# Exploring a minibinder for an E. coli Rpn family protein

The target is an Rpn family recombination-promoting nuclease/putative transposase from Escherichia coli.

Target sequence: MSRKKDKNTPTPHDAAFRAFMASPEVARDFVSLHLPEEYRQLCELSTLRLEPCTFVDQDLKQYACDALFSMKTVSSEDGYVYCLVEHQSTENAFMAFRMLRYAVAAMQRHFEQHKVLPLVIPM

Starting binder sequence: DVFDEIFKLLEEYEENPDNKEGAVSKLLEMVEKFLKENDESDEEVKEVLEEVISRLKEIKKEIKQ

A model of the two together, with the target as the first chain:
């Protein structure tokens, strides 16, 4: 009977994915391809950054999404859009909770630094 | 769908950023309602939702400062 893998532990596939996304050209191509057009119009793609995708819960345990990107918006000098990338094959309600978890953690970190709330888009 | 509503709310905030407290308060209300409606949920789900609530409360407190 196989044990469930720790959902917050990166797999080798996740690590390879993040390594590819560390290349700015690869990351920009990925975001250009997968970001829905309505959001792409809001974003200044030339400002794309790969952000730290690791977070710490209240028990000081680390967890991470596959990748986290930020971009400035074209409409506001203080506007930011974050793109959450989560590559796991789980397509149930628990995946949705993980996306929410990552989104709000990213929002808090951004707010602590910039004092504005970003738009967060799951990809 | 709760997640669609949450992300739409962030989109509305981007269009009208002056109402940070309102946006965070609505998010908090939505997540708290979801936790209440899923009272028999997996403990891991409850921990995630409680973490989300805690972070939103911290953001809300900082907005008032």
């Amino acid at each position: 009977m196989s044990r469930k893998k720790d959902k917050n532990t990166p797999t080798p596939h996740d690590a390879a994915f993040r390594a590819f996304m560390a290349s700015p050209e690869v990351a920009r191509d990925f975001v250009s391809l997968h970001l829905p057009e309505e959001y792409r119009q809001l974003c200044e793609l030339s400002t794309l950054r790969l952000e730290p995708c690791t977070f710490v819960d209240q028990d000081l345990k680390q967890y991470a999404c596959d990748a986290l990107f930020s971009m400035k918006t074209v409409s506001s000098e203080d506007g930011y859009v974050y793109c959450l990338v989560e590559h796991q094959s789980t397509e149930n309600a628990f995946m949705a909770f993980r996306m929410l978890r990552y989104a709000v953690a990213a929002m808090q970190r951004h707010f602590e630094q910039h004092k504005v709330l970003p738009l967060v888009i799951p990809m | 769908d709760v997640f669609d509503e949450i992300f739409k709310l962030l989109e509305e905030y981007e269009e009208n950023p002056d109402n940070k407290e309102g946006a965070v308060s609505k998010l908090l209300e939505m997540v708290e309602k979801f936790l209440k409606e899923n009272d028999e949920s997996d403990e891991e789900v409850k921990e995630v939702l409680e973490e989300v609530i805690s972070r939103l409360k911290e953001i809300k407190k900082e907005i008032k400062q």

All structures and binding outcomes here are computer predictions rather than measurements.

## 1. E51->F

Would E51->F, in the binder's third helix, be a gain or a loss for predicted binding? A large loss.

In the starting design, our first reference, E51 lies against the target's D57, hydrogen-bonds to Y63 and forms a salt bridge with R101. The candidate has no reliable bound pose. Phenylalanine can make neither polar link and probably suits this charged patch poorly.

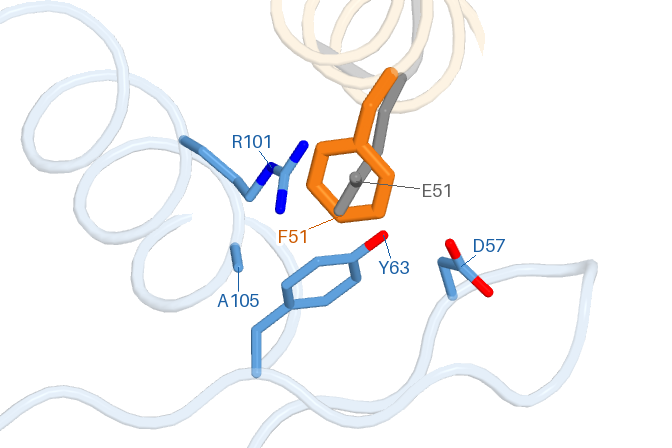
E51->F beside target D57, Y63, R101 and A105, with the old side chain gray, the new one orange and target residues blue. Each close-up shows one of several predicted models, with close polar atoms joined by dashes; the text counts only contacts that most of the models share.

## 2. I59->N

Should we expect I59->N to leave binding intact, or change it? The prediction changes, much for the worse.

Farther along helix 3, I59 rests against target Q108 and F111. With asparagine, the model cannot place the binder with confidence. A polar amide is likely a poor replacement for a branched hydrocarbon next to an aromatic ring.

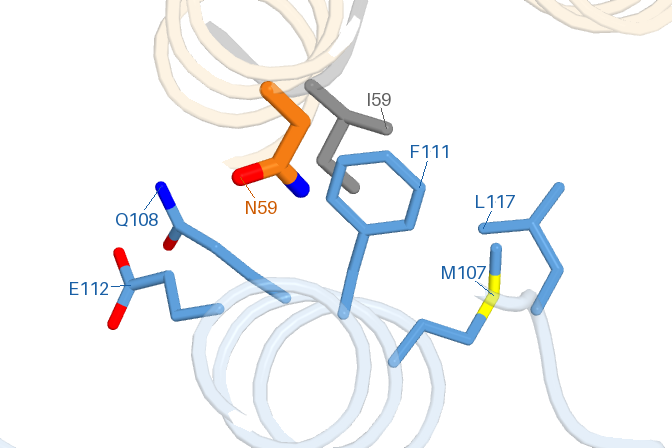
I59->N, overlaid on the earlier pose, near target M107, Q108, F111 and L117.

## 3. E58->M

How does predicted binding shift, if at all, with E58->M? It shifts upward, and this candidate becomes the reference.

The glutamate in helix 3 hydrogen-bonds to target Q108, whereas methionine only grazes that residue. The contacts do not explain the gain, though they suggest that this hydrogen bond is dispensable.

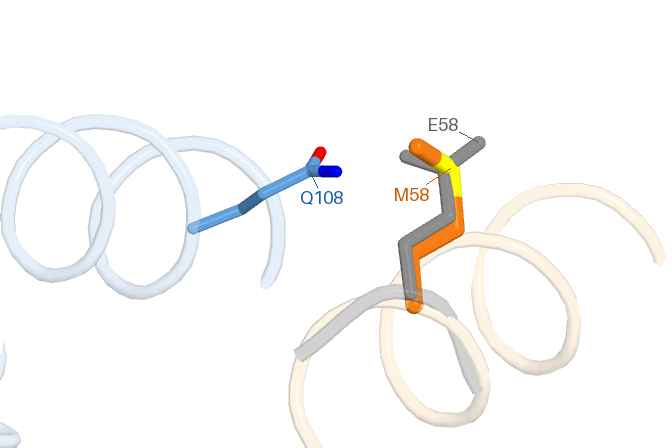
E58->M next to target Q108.

## 4. L56->R

What is the predicted effect of L56->R on binding? Decline, and a steep one.

L56, also in helix 3, sits against target V104 in a purely hydrophobic contact. The arginine candidate finds no convincing pose, plausibly because a long, charged side chain is costly to bury there.

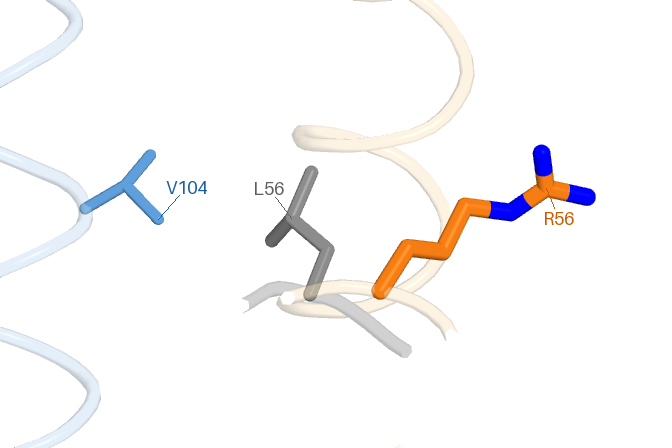
L56->R, overlaid on the earlier pose, beside target V104.

## 5. E51->R

In which direction, if any, does E51->R move predicted binding? Sharply downward.

The reference's glutamate pairs with target R101 and hydrogen-bonds to Y63. Arginine would bring a positive charge beside R101, and no dependable pose emerges. Both replacements tried so far are larger than glutamate and lack its carboxylate, so size, chemistry or both could be responsible.

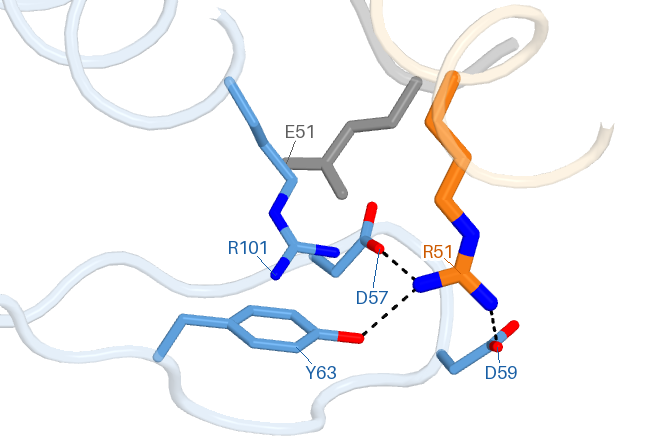
E51->R among target D57, D59, Y63 and R101.

## 6. V45->W

Is V45->W predicted to strengthen or weaken binding? To weaken it greatly.

V45, early in helix 3, nestles against target F94 and F97. Tryptophan still touches both rings, but the binder's V48 loses its contact with F97. The large indole may crowd a spot where valine fits closely.

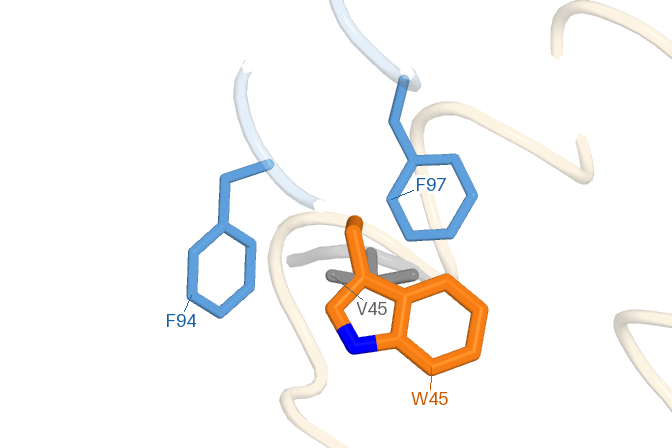
V45->W against target F94 and F97.

## 7. F34->L and R55->E

Would F34->L with R55->E be a gain or a loss in the model? A heavy loss.

F34, in helix 2, leans on target F97. R55, in helix 3, hydrogen-bonds to the target's V56 backbone, Y63 and Q108, and lies along V104, A105 and Q108. The candidate's pose is too uncertain to read. It gives up an aromatic ring and reverses a charge, and we cannot tell which costs more.

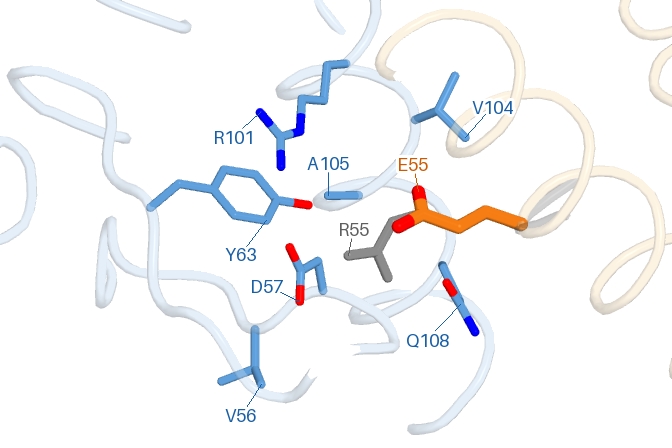
R55->E near target V56, D57, Y63, R101, V104, A105 and Q108.

## 8. V45->L and V48->D

Should we expect V45->L with V48->D to preserve binding, or change it? The prediction changes for the worse.

In helix 3, leucine keeps V45's contacts with target F94 and F97. V48 touches target F97 and R101, while aspartate leaves F97 and forms salt bridges with R98 and R101. The binder's E44 also pairs with R98, and its V52 reaches R101. The new ion pairs may not repay the lost hydrophobic cover on F97, although extra bulk at position 45 could also contribute.

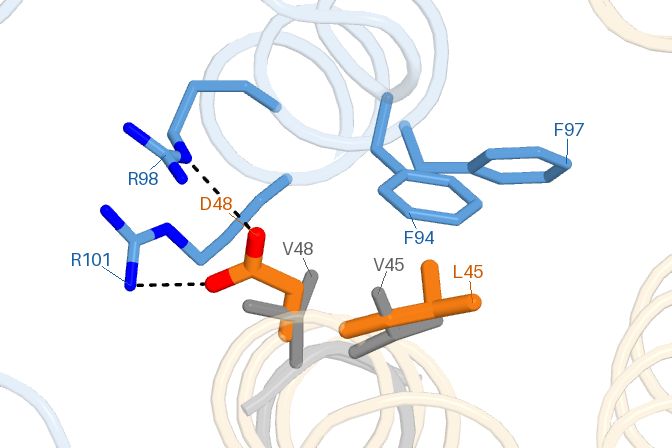
V45->L and V48->D beside target F94, F97, R98 and R101.

## 9. R55->M and M58->R

How does modelled binding shift, if at all, with R55->M and M58->R? It shifts far downward.

The candidate removes R55's hydrogen bonds to target V56, Y63 and Q108 and puts a charge where M58 only brushes Q108. No trustworthy pose results. An arginine one helical turn away apparently cannot stand in for R55, but either substitution might cause the drop.

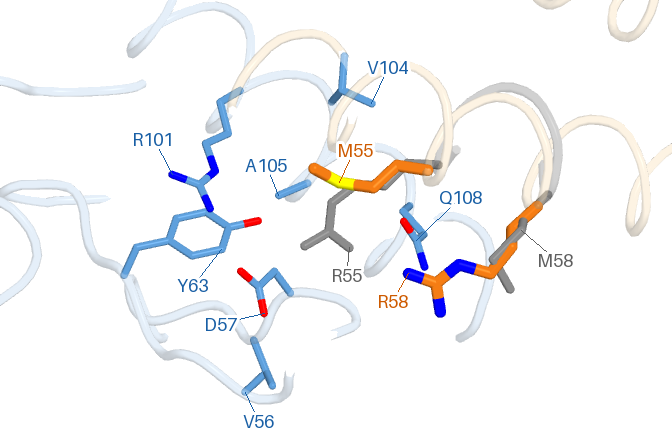
R55->M and M58->R near target V56, Y63, R101, V104 and Q108.

## 10. I6->V

What verdict describes the computed effect of I6->V on binding? Improvement. This candidate is the new reference.

Both isoleucine and valine at this helix 1 position touch target L100. Nearby, the binder's V2 gains contact with F97, and its F7 trades P122 for Y39 and L119. Removing one carbon may let the helix settle more comfortably onto the target.

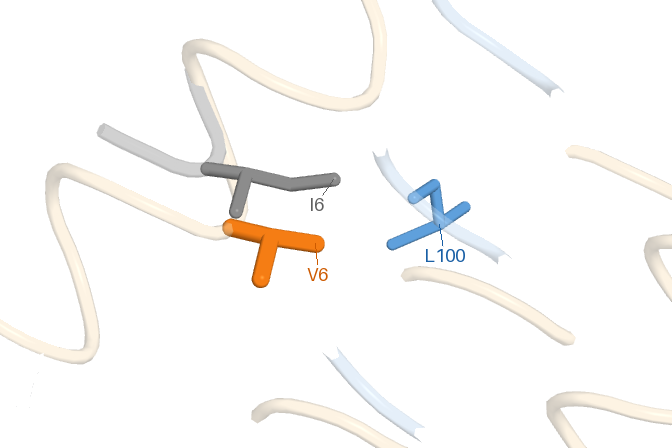
I6->V against target L100.

## 11. E51->M and R55->A

Which way, if any, do E51->M and R55->A move predicted binding? Downward, by a wide margin.

These helix 3 substitutions remove the salt bridge to target R101, both hydrogen bonds to Y63 and R55's other polar links. Alanine is also too short to cover V104 and A105 as arginine does. The model offers no firm pose. The result fits the earlier sensitivity of position 51, without separating the two substitutions.

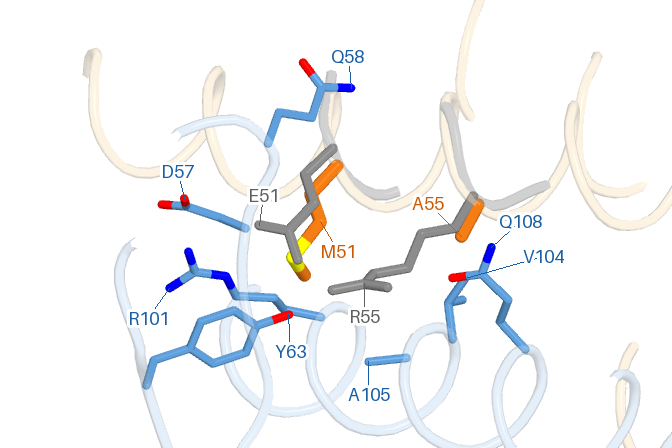
E51->M and R55->A, overlaid on the earlier pose, near target D57, Y63, R101, V104 and Q108.

## 12. N38->Y

Is N38->Y predicted to strengthen or weaken binding? Neither; it stays about the same, and the reference stands.

N38, in helix 2, has no lasting contact with the target. Tyrosine reaches target F97, while the binder's E51 comes close to the like-charged D57. These effects may cancel, or F97 may already be covered well enough.

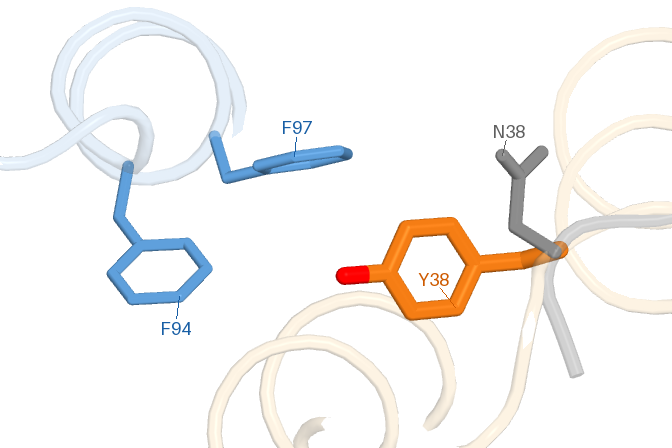
N38->Y near target F94 and F97.

## 13. F3->Y and E14->N

Would F3->Y with E14->N be a gain or a loss for computed binding? A gain, and the reference now takes both.

The pose shifts with these helix 1 substitutions. F3 touches target M99, L100 and P122 in the old reference, whereas tyrosine lies against E91 and A96. E14 only skims target L42 and S75, but asparagine meets Y39, L119 and I121 and hydrogen-bonds to the V120 backbone.

The binder's V2 adds target A93 and its V6 adds A96 and F97, while its F7 leaves Y39, L119 and I121. An amide is well suited to pairing with a strand's backbone, and tyrosine to a partly polar edge, but neither is tested alone.

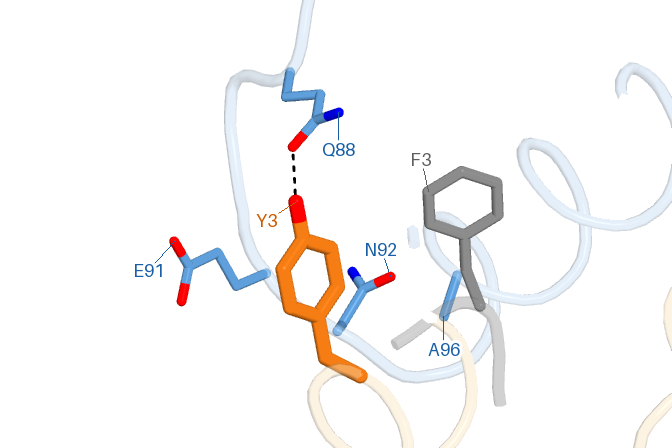
F3->Y near target Q88, E91, N92 and A96, with the old binder overlaid on the new pose.

## 14. Y13->F

Should we expect Y13->F to leave binding intact, or change it? It is predicted to stay essentially intact, and the reference keeps Y13.

This helix 1 tyrosine rests on target M107 and hydrogen-bonds to the P118 backbone. Phenylalanine loses that bond, keeps M107 and adds L117, while the binder's N14 slips off I121. The ring seems to matter more than its hydroxyl.

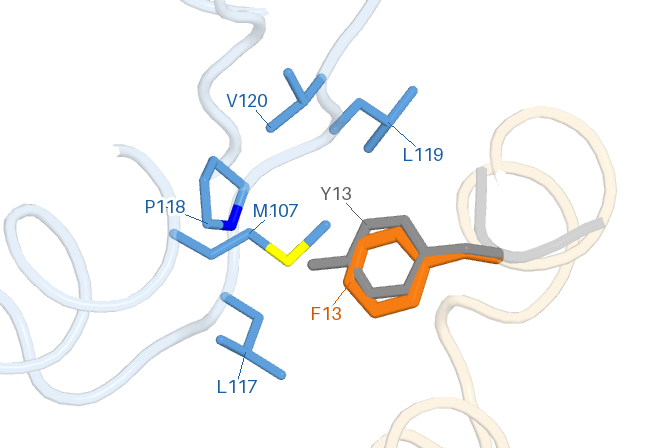
Y13->F beside target M107, L117, P118, L119 and V120.

## 15. K20->H and R55->L

How does predicted binding shift, if at all, with K20->H and R55->L? It hardly shifts, so neither is carried forward.

In helix 2, histidine keeps K20's contact with target L117. Leucine loses R55's hydrogen bonds but still covers target V104, A105 and Q108. Elsewhere, binder Y3 gains N92, F7 gains A96, and L27 trades M107 for L100. Binder V45 leaves F97, and E51 loses its salt bridge to R101.

In this setting, then, neither that salt bridge nor R55's hydrogen bonds appear essential. Packing may be much of position 55's job, and the earlier losses involving it all include a second substitution.

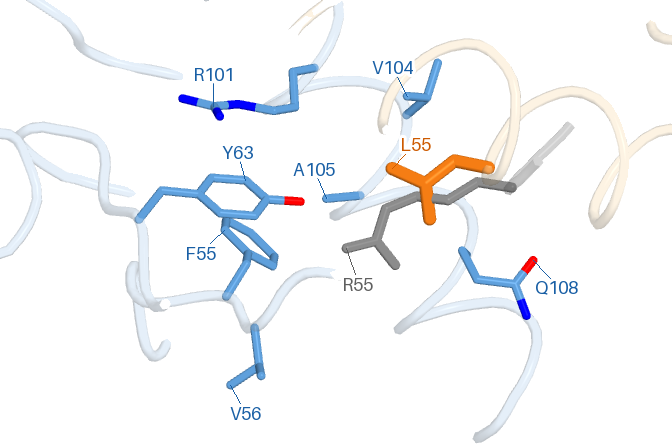
R55->L near target V56, Y63, R101, V104, A105 and Q108.

## 16. E47->K

What change in binding is predicted for E47->K? None, or close to it, and the reference is retained.

E47, in helix 3, makes no steady contact with the target. Lysine forms salt bridges with target D57 and D59. Such pairs at an interface's rim often add little, perhaps because water already satisfies the charges.

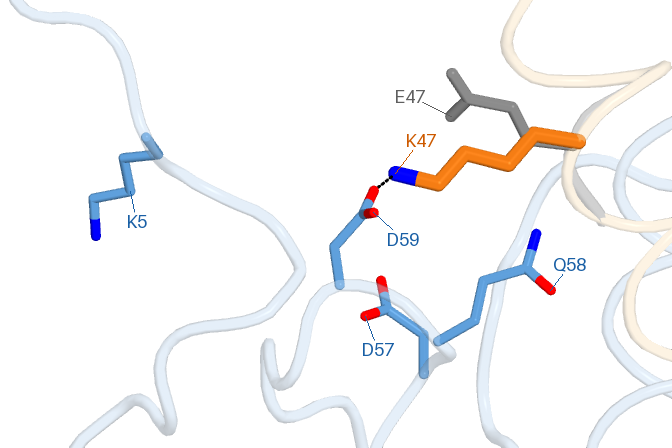
E47->K near target K5, D57, Q58 and D59.

## The resulting design

The best design is candidate 13, which carries F3->Y, I6->V, E14->N and E58->M. Its predicted binding is far better than the starting design's, and its interface is modelled with confidence.

Final binder sequence: DVYDEVFKLLEEYNENPDNKEGAVSKLLEMVEKFLKENDESDEEVKEVLEEVISRLKMIKKEIKQ

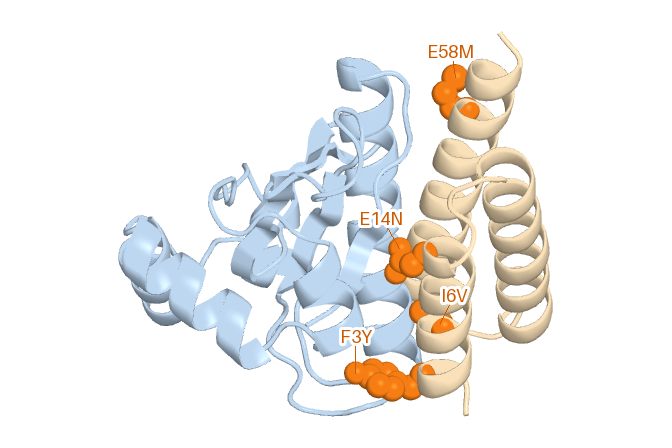
The final complex, with the target pale blue, the binder pale orange and side chains that differ from the start as orange spheres.

## What this target wants from a binder

The predictions favor closely fitting hydrophobic side chains along the target's helical surface from F94 to F111. Binder F34, V45, V48 and L49 surround target F97, V52 and L56 cover V104, and I59 reaches M107, Q108 and L117. They disfavor a bulky ring at 45, arginine at 56 and asparagine at 59, and probably a charge at 48.

Beside target Y63 and R101, the predictions favor glutamate at binder position 51 over phenylalanine or arginine. Position 55 appears to need a side chain that packs against target V104, A105 and Q108, as arginine and leucine both do. At 58, methionine is preferred to glutamate.

On helix 1, they favor valine over isoleucine at 6, accept either tyrosine or phenylalanine at 13, and prefer Y3 and N14 as a pair, with N14 bonding to the target's V120 backbone. Extra contacts at the rim, whether an aromatic ring at 38 or salt bridges from 47, bring no clear predicted benefit.